# A nanobody against a bacterial gamma-butyrobetaine hydroxylase-like domain

The target, a bacterial gamma-butyrobetaine hydroxylase-like N-terminal domain-containing protein: MSPQKLEIENSDTLKITWNDNSVDKIKLVDLRKNCPCAICSSQEPGSDEMIVRRYIDSQVQVASISPVGQYAINIIWKDGHNTGIYEYDYLKELAGKFKVN

The starting nanobody (VHH), numbered sequentially rather than by an antibody scheme: QVQLQESGGGLVQPGGSLRLSCAASGLTDSTKAMGWFRQAPGKEREFVAMINWRGGNTDYADSVKGRFTISRDNGKNTVYLQMDSLKPEDTAVYYCAAAPFYIRGIGNERSFDSWGQGTQVTVSS

The predicted pose of the binder on its target:
Amino acid sequence: MSPQKLEIENSDTLKITWNDNSVDKIKLVDLRKNCPCAICSSQEPGSDEMIVRRYIDSQVQVASISPVGQYAINIIWKDGHNTGIYEYDYLKELAGKFKVN
Amino acid sequence: QVQLQESGGGLVQPGGSLRLSCAASGLTDSTKAMGWFRQAPGKEREFVAMINWRGGNTDYADSVKGRFTISRDNGKNTVYLQMDSLKPEDTAVYYCAAAPFYIRGIGNERSFDSWGQGTQVTVSS
């Protein structure tokens, strides 16, 4: 399953239309929080840090999206973070986990 | 394997019109969008317009809205850029490009994985 169309809705949501015409929506903040790159995925919840977990706008605004093979996208964020490669199966997983109306 | 060949560039006076064509060969089922970029001397390549290959939806850079029109002929695997009311600042090499998905609102060259060699458009009196 692969995307045919990607859109940013309301400046905060990635809308994915898949090649079977089904639609998923994922909040940009959830994409950023769940970035699969080695640095981001090593940030485990439940550490003893007391952290305000708010992202600044540039960390959750998309600068570009590029294809990676036929199986993933790379999301480049406006803060310059560009190491996250989101496999299509992972995007489906996130869409199911973080449903948006 | 996707090959894109631009044509229709040339010299035109301010206020004039020009139509670019991009013939595509080797398109696969995975090609979902085509578009145009341009690069003026000393500047970065910039987005001009793109079209959803199946759906016909279009997106334009603010600098060309109302003056340029992108269209397609899927039967001939060809995309067109009609350029009206041309200005000297439209002078650039224009590149045709294709992408594996259509991305609305984020006209960025990184989304496009196939590129033509470019055609020169010069707008001068």

The site spans two target strands, Q4 to I8 and A63 to P67, and the nanobody meets it mostly through CDR3. The binder's F101 nestles among target P3, Q4, L6, I65, P67 and I73. Binder Y102 and R104 form backbone hydrogen bonds with the first strand, while I103 and I106 cover hydrophobic side chains nearby.

All structures and binding effects here come from computation, not from experiment. Each design applies swaps to the incumbent, the best binder so far, and is compared with it.

## Around target Q4 and K5

Design 1 makes the CDR1 swap K32→N, and the modelled interface improves greatly. Both side chains rest against target Q4, so the contacts alone do not explain the gain. A short, neutral amide may suit this spot better than a long, charged lysine. This design becomes the incumbent.

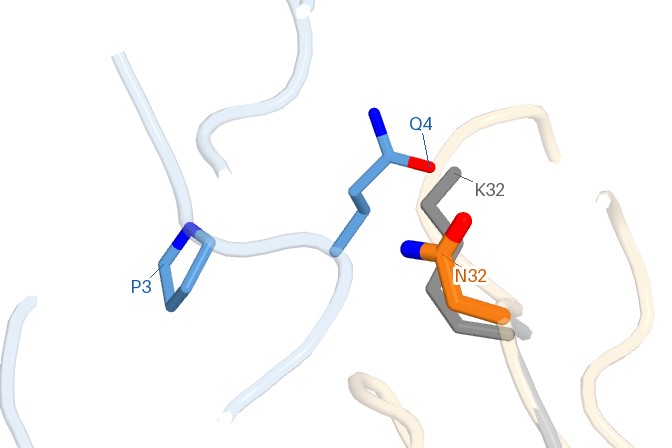
K32→N beside target P3 and Q4, with the old side chain gray, the new one orange and the target's residues blue. Here and below, any dashes link polar atoms that lie close in one sampled model; the text follows the consensus of the predictions, so the two can differ.

Design 2, with Y102→W in CDR3, ranks about the same. Tryptophan keeps the backbone hydrogen bonds to target Q4 and L6 and still lies against K5, while binder R54 settles against Q4. The larger ring seems to do the same job, and tyrosine stays.

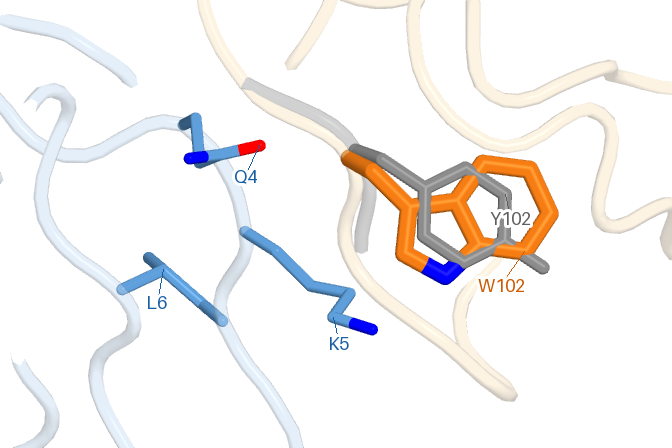
Y102→W with target Q4, K5 and L6.

Design 3 pairs R54→Y in CDR2 with R110→K in CDR3 and underperforms in silico. Position 54 loses its faint contact with target Q4, and K110, like the arginine, only grazes the region around target S66, P67 and I76. Binder N57 gains a hydrogen bond to target K5, so the contacts offer no clear cause for the decline. Neither swap is kept.

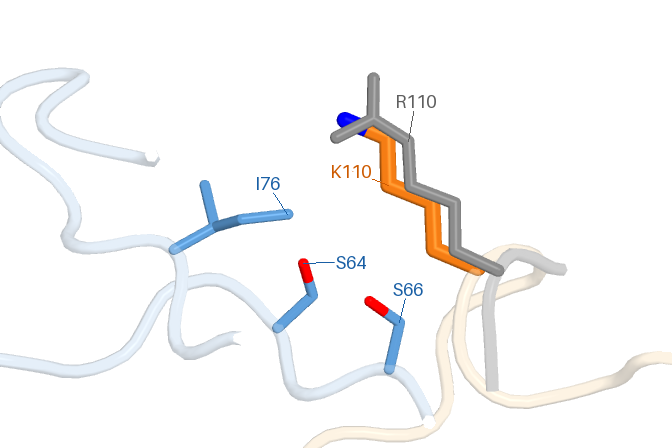
R110→K near target S64, S66 and I76.

## The CDR3 core and its neighbours

Design 4 combines F101→Q and N108→L and ranks far worse. It cannot be placed reliably on the target, so its new contacts are unknown. Glutamine plausibly fills the hydrophobic pocket of F101 poorly, but leucine also removes the side chain that could hydrogen-bond to target S64. The incumbent stands.

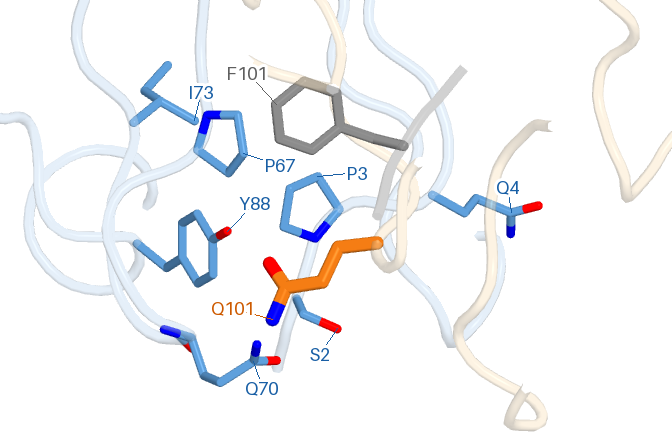
F101→Q laid onto the incumbent's pose, among target P3, Q4, P67, I73 and Y88.

With N32→D and R54→L, design 5 is predicted to impair binding severely. Both original residues lie by target Q4, R54 only loosely, and the variant has no dependable binding mode. A negative charge at 32 may be unwelcome, though the leucine could also contribute. Both swaps are dropped.

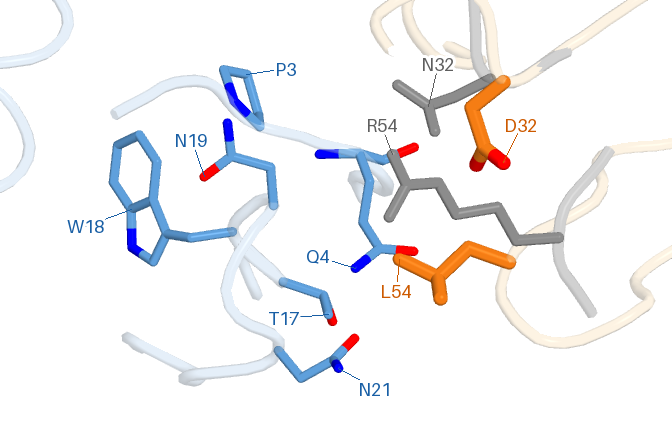
N32→D and R54→L overlaid on the incumbent's pose, near target Q4, T17 and N19.

Design 6 carries Y102→K, I106→H and N108→E and is far inferior by the score. Its placement is uncertain. It puts a positive charge where tyrosine lay against target K5, a polar ring where isoleucine covered I8, V62 and I65, and an acid where asparagine bonded to S64. Any of these could be costly, and none is retained.

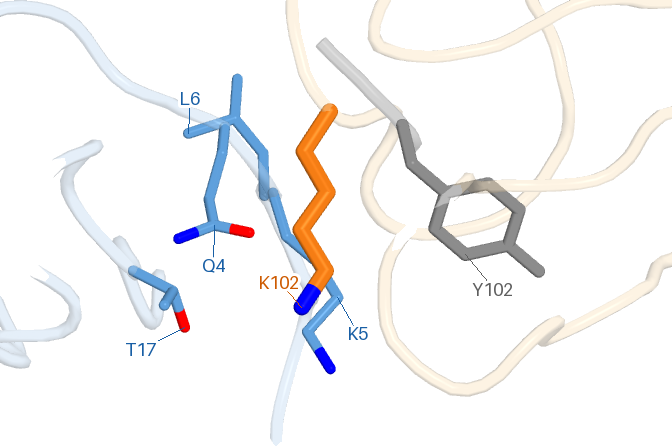
Y102→K superimposed on the incumbent's pose, beside target Q4, K5 and L6.

Design 7 introduces R54→K, P100→E and Y102→L, and the modelled interface deteriorates sharply, leaving no trustworthy pose. P100 had rested on target P67, and its rigid ring may help shape CDR3. Losing it or the aromatic at 102 seems likelier to matter than changing the peripheral R54. The incumbent is unchanged.

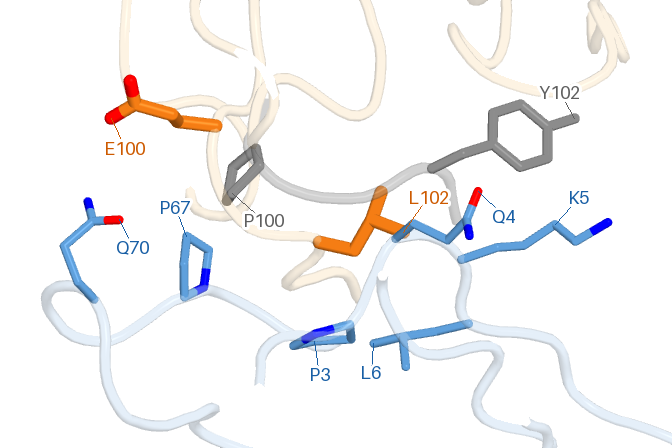
P100→E and Y102→L laid onto the incumbent's pose, with target Q4, K5, L6 and P67.

Design 8, with D29→S in CDR1, R54→D and Y102→F, ranks level with the incumbent. Neither S29 nor D54 holds a lasting target contact. F102 preserves tyrosine's backbone bonds and its contact with target K5, suggesting that the hydroxyl is dispensable. The swaps are not adopted.

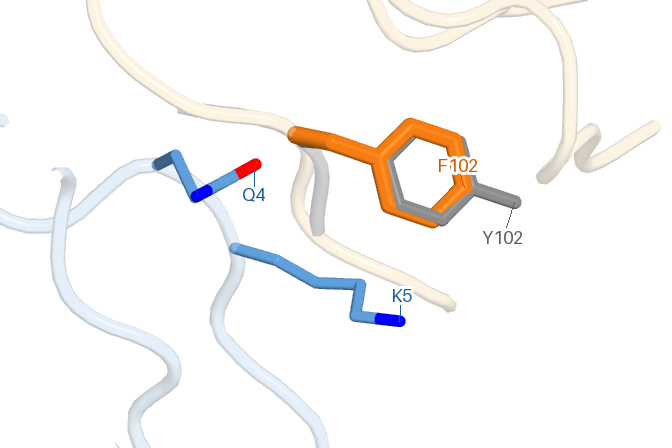
Y102→F beside target Q4 and K5.

Design 9 brings together N32→L, F101→L and Y102→N and underperforms badly in silico. No reliable complex emerges. The amide beside target Q4 and both central aromatic rings disappear at once, so their separate costs are unknown. All three swaps are discarded.

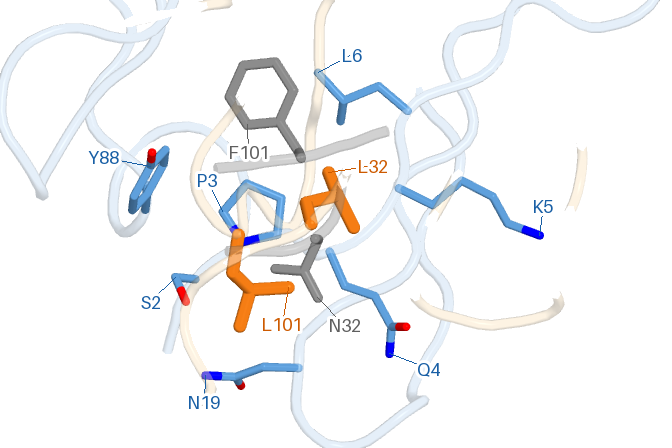
N32→L and F101→L overlaid on the incumbent's pose, near target P3, Q4, L6 and Y88.

Design 10 joins Y102→W to R104→F and ranks much worse, without a credible pose. In the incumbent, R104 only brushes target L6 and E7. Because W102 alone makes little difference, suspicion falls on F104, whose rigid ring may fit poorly along this strand, by itself or alongside tryptophan. Neither swap carries forward.

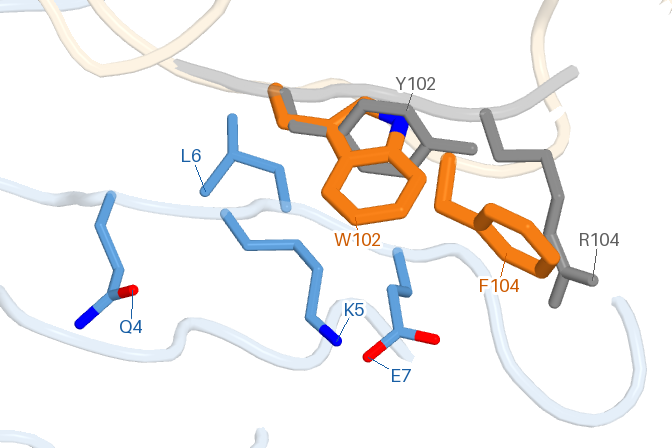
Y102→W and R104→F along target Q4, K5, L6 and E7.

## The flanks at target K5 and P67

Design 11 makes N52→D in CDR2 and D113→I in CDR3, and is predicted to improve binding. N52 scarcely reached target K5, whereas aspartate forms a salt bridge with it. D113 had no stable target contact, whereas isoleucine leans on the nonpolar ring of P67. Elsewhere, binder R104 gains a backbone bond to target I8, and binder I106 and R110 meet S64, although binder S111 loses its bond to the I65 backbone. Either swap could account for the gain, and both enter the new incumbent.

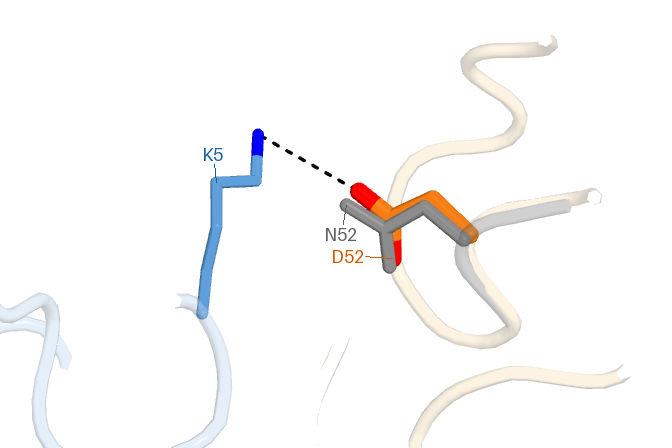
N52→D beside target K5.

## CDR3 along the two strands

Design 12, carrying I103→L, R104→L and I106→V, outperforms that incumbent in silico. L103 touches target L6 as well as I65. L104 keeps the backbone bonds to L6 and I8 and adds contact with K5 and E7, probably along their hydrocarbon stems. The smaller V106 retains I8 and V62 but gives up S64 and I65. Binder G107 gains a backbone bond to target A63, while binder R110 leaves S64. The loop appears to seat better, though no single swap can be credited. This design takes over as incumbent.

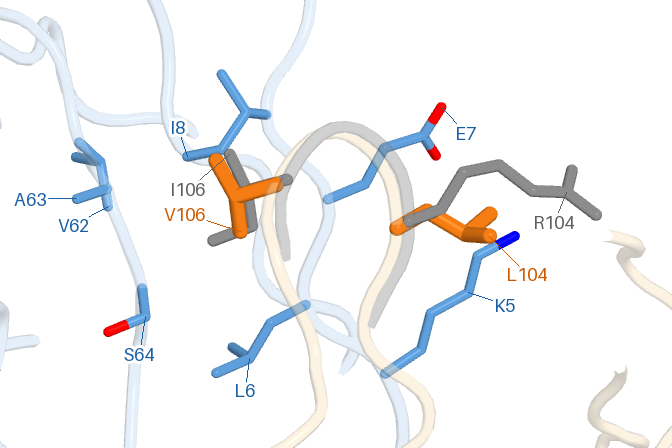
R104→L and I106→V with target K5, E7, I8, V62 and A63.

Design 13 applies F101→Y, Y102→H and I113→V and is far inferior by the score, with no convincing placement. Although the swaps look conservative, they add a hydroxyl at the hydrophobic pocket, put a smaller, more polar ring by target K5, and shorten the side chain on P67. Their effects cannot be separated, and the incumbent remains.

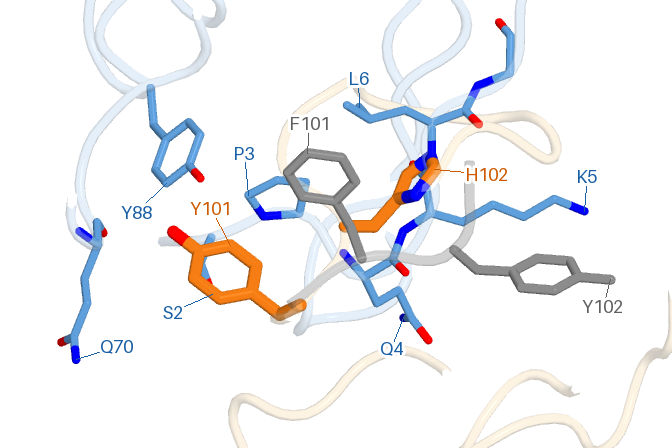
F101→Y and Y102→H laid onto the incumbent's pose, near target P3, Q4, K5, L6 and Y88.

In design 14, G107→L makes the modelled interface deteriorate markedly. The backbone bond to target A63 vanishes, and leucine finds no steady partner. Binder V106 and N108 now touch target S64 and binder S111 regains its bond to I65, which suggests that the loop shifts to accommodate the side chain. Glycine stays.

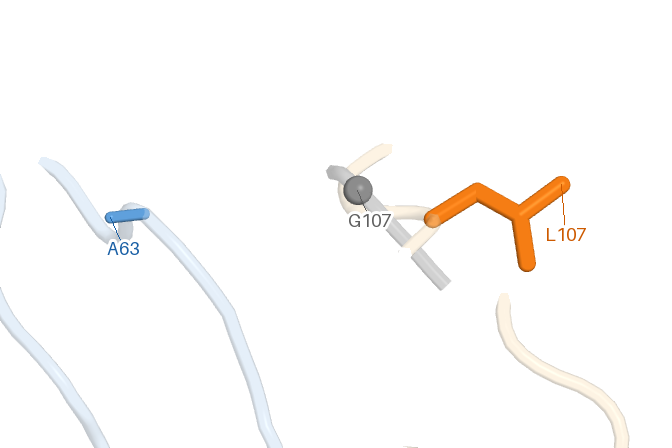
G107→L beside target A63.

Design 15 combines R54→N and G107→N and ranks on a par with the incumbent. N54 loses arginine's slight contacts with target Q4 and N19. N107 lacks the A63 bond and merely skims A63, S64 and I65, so neither glycine nor that bond looks essential. Asparagine adopts glycine-like backbone angles more readily than leucine does, which may explain the difference. Neither swap is taken up.

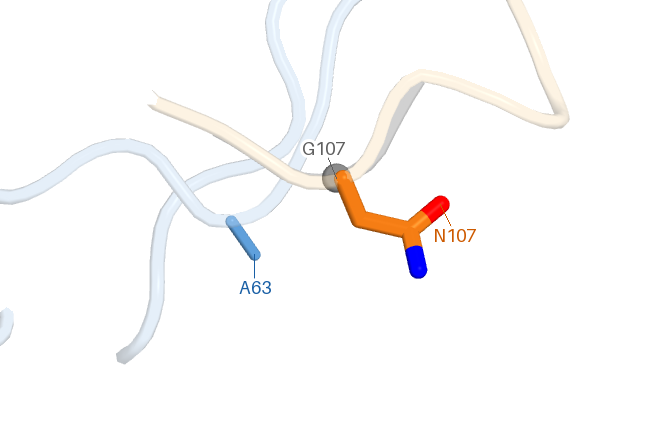
G107→N beside target A63.

Design 16 makes the swap L104→Y and is predicted to impair binding heavily. The backbone bonds to target L6 and I8 survive, but the contacts with K5 and E7 are lost. Together with the F104 result, this suggests that an aromatic ring suits the position poorly. Leucine is retained.

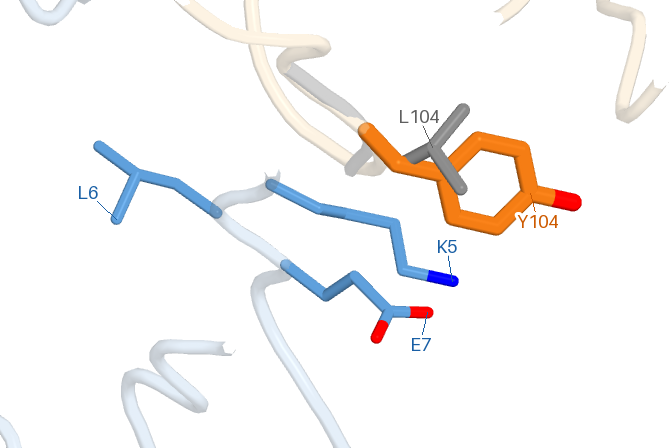
L104→Y with target K5, L6 and E7.

## The whole interface

Design 12 is the best overall, ranking far above the start with a confidently predicted interface. It carries K32→N, N52→D, I103→L, R104→L, I106→V and D113→I.

Its sequence: QVQLQESGGGLVQPGGSLRLSCAASGLTDSTNAMGWFRQAPGKEREFVAMIDWRGGNTDYADSVKGRFTISRDNGKNTVYLQMDSLKPEDTAVYYCAAAPFYLLGVGNERSFISWGQGTQVTVSS

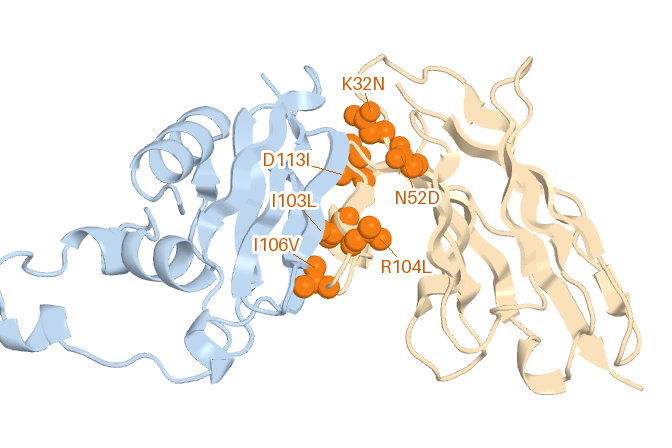
The whole final complex, with the target pale blue, the binder pale orange and the side chains that differ from the start shown as orange spheres.

The predictions favor a CDR3 that pairs its backbone with target Q4, L6 and I8 and covers the adjacent hydrophobic surface. Binder F101 makes the broadest contact, and every design replacing it fares badly, though always with other swaps present. Position 102 accepts tyrosine, phenylalanine or tryptophan against target K5. Aliphatic side chains suit 103, 104 and 106, with leucine at 104 lying across target K5 and E7.

Around this core, the models favor asparagine at 32 beside target Q4, proline at 100 and isoleucine at 113 against P67, and glycine or possibly asparagine at 107. Aspartate at 52 can pair with target K5, although that salt bridge is not among the final design's main contacts. The clearest things to avoid are lysine at 32, aromatic rings at 104 and leucine at 107. Replacing the aromatic at 102 with a charged, small polar or aliphatic residue also looks risky, on evidence from combined swaps only.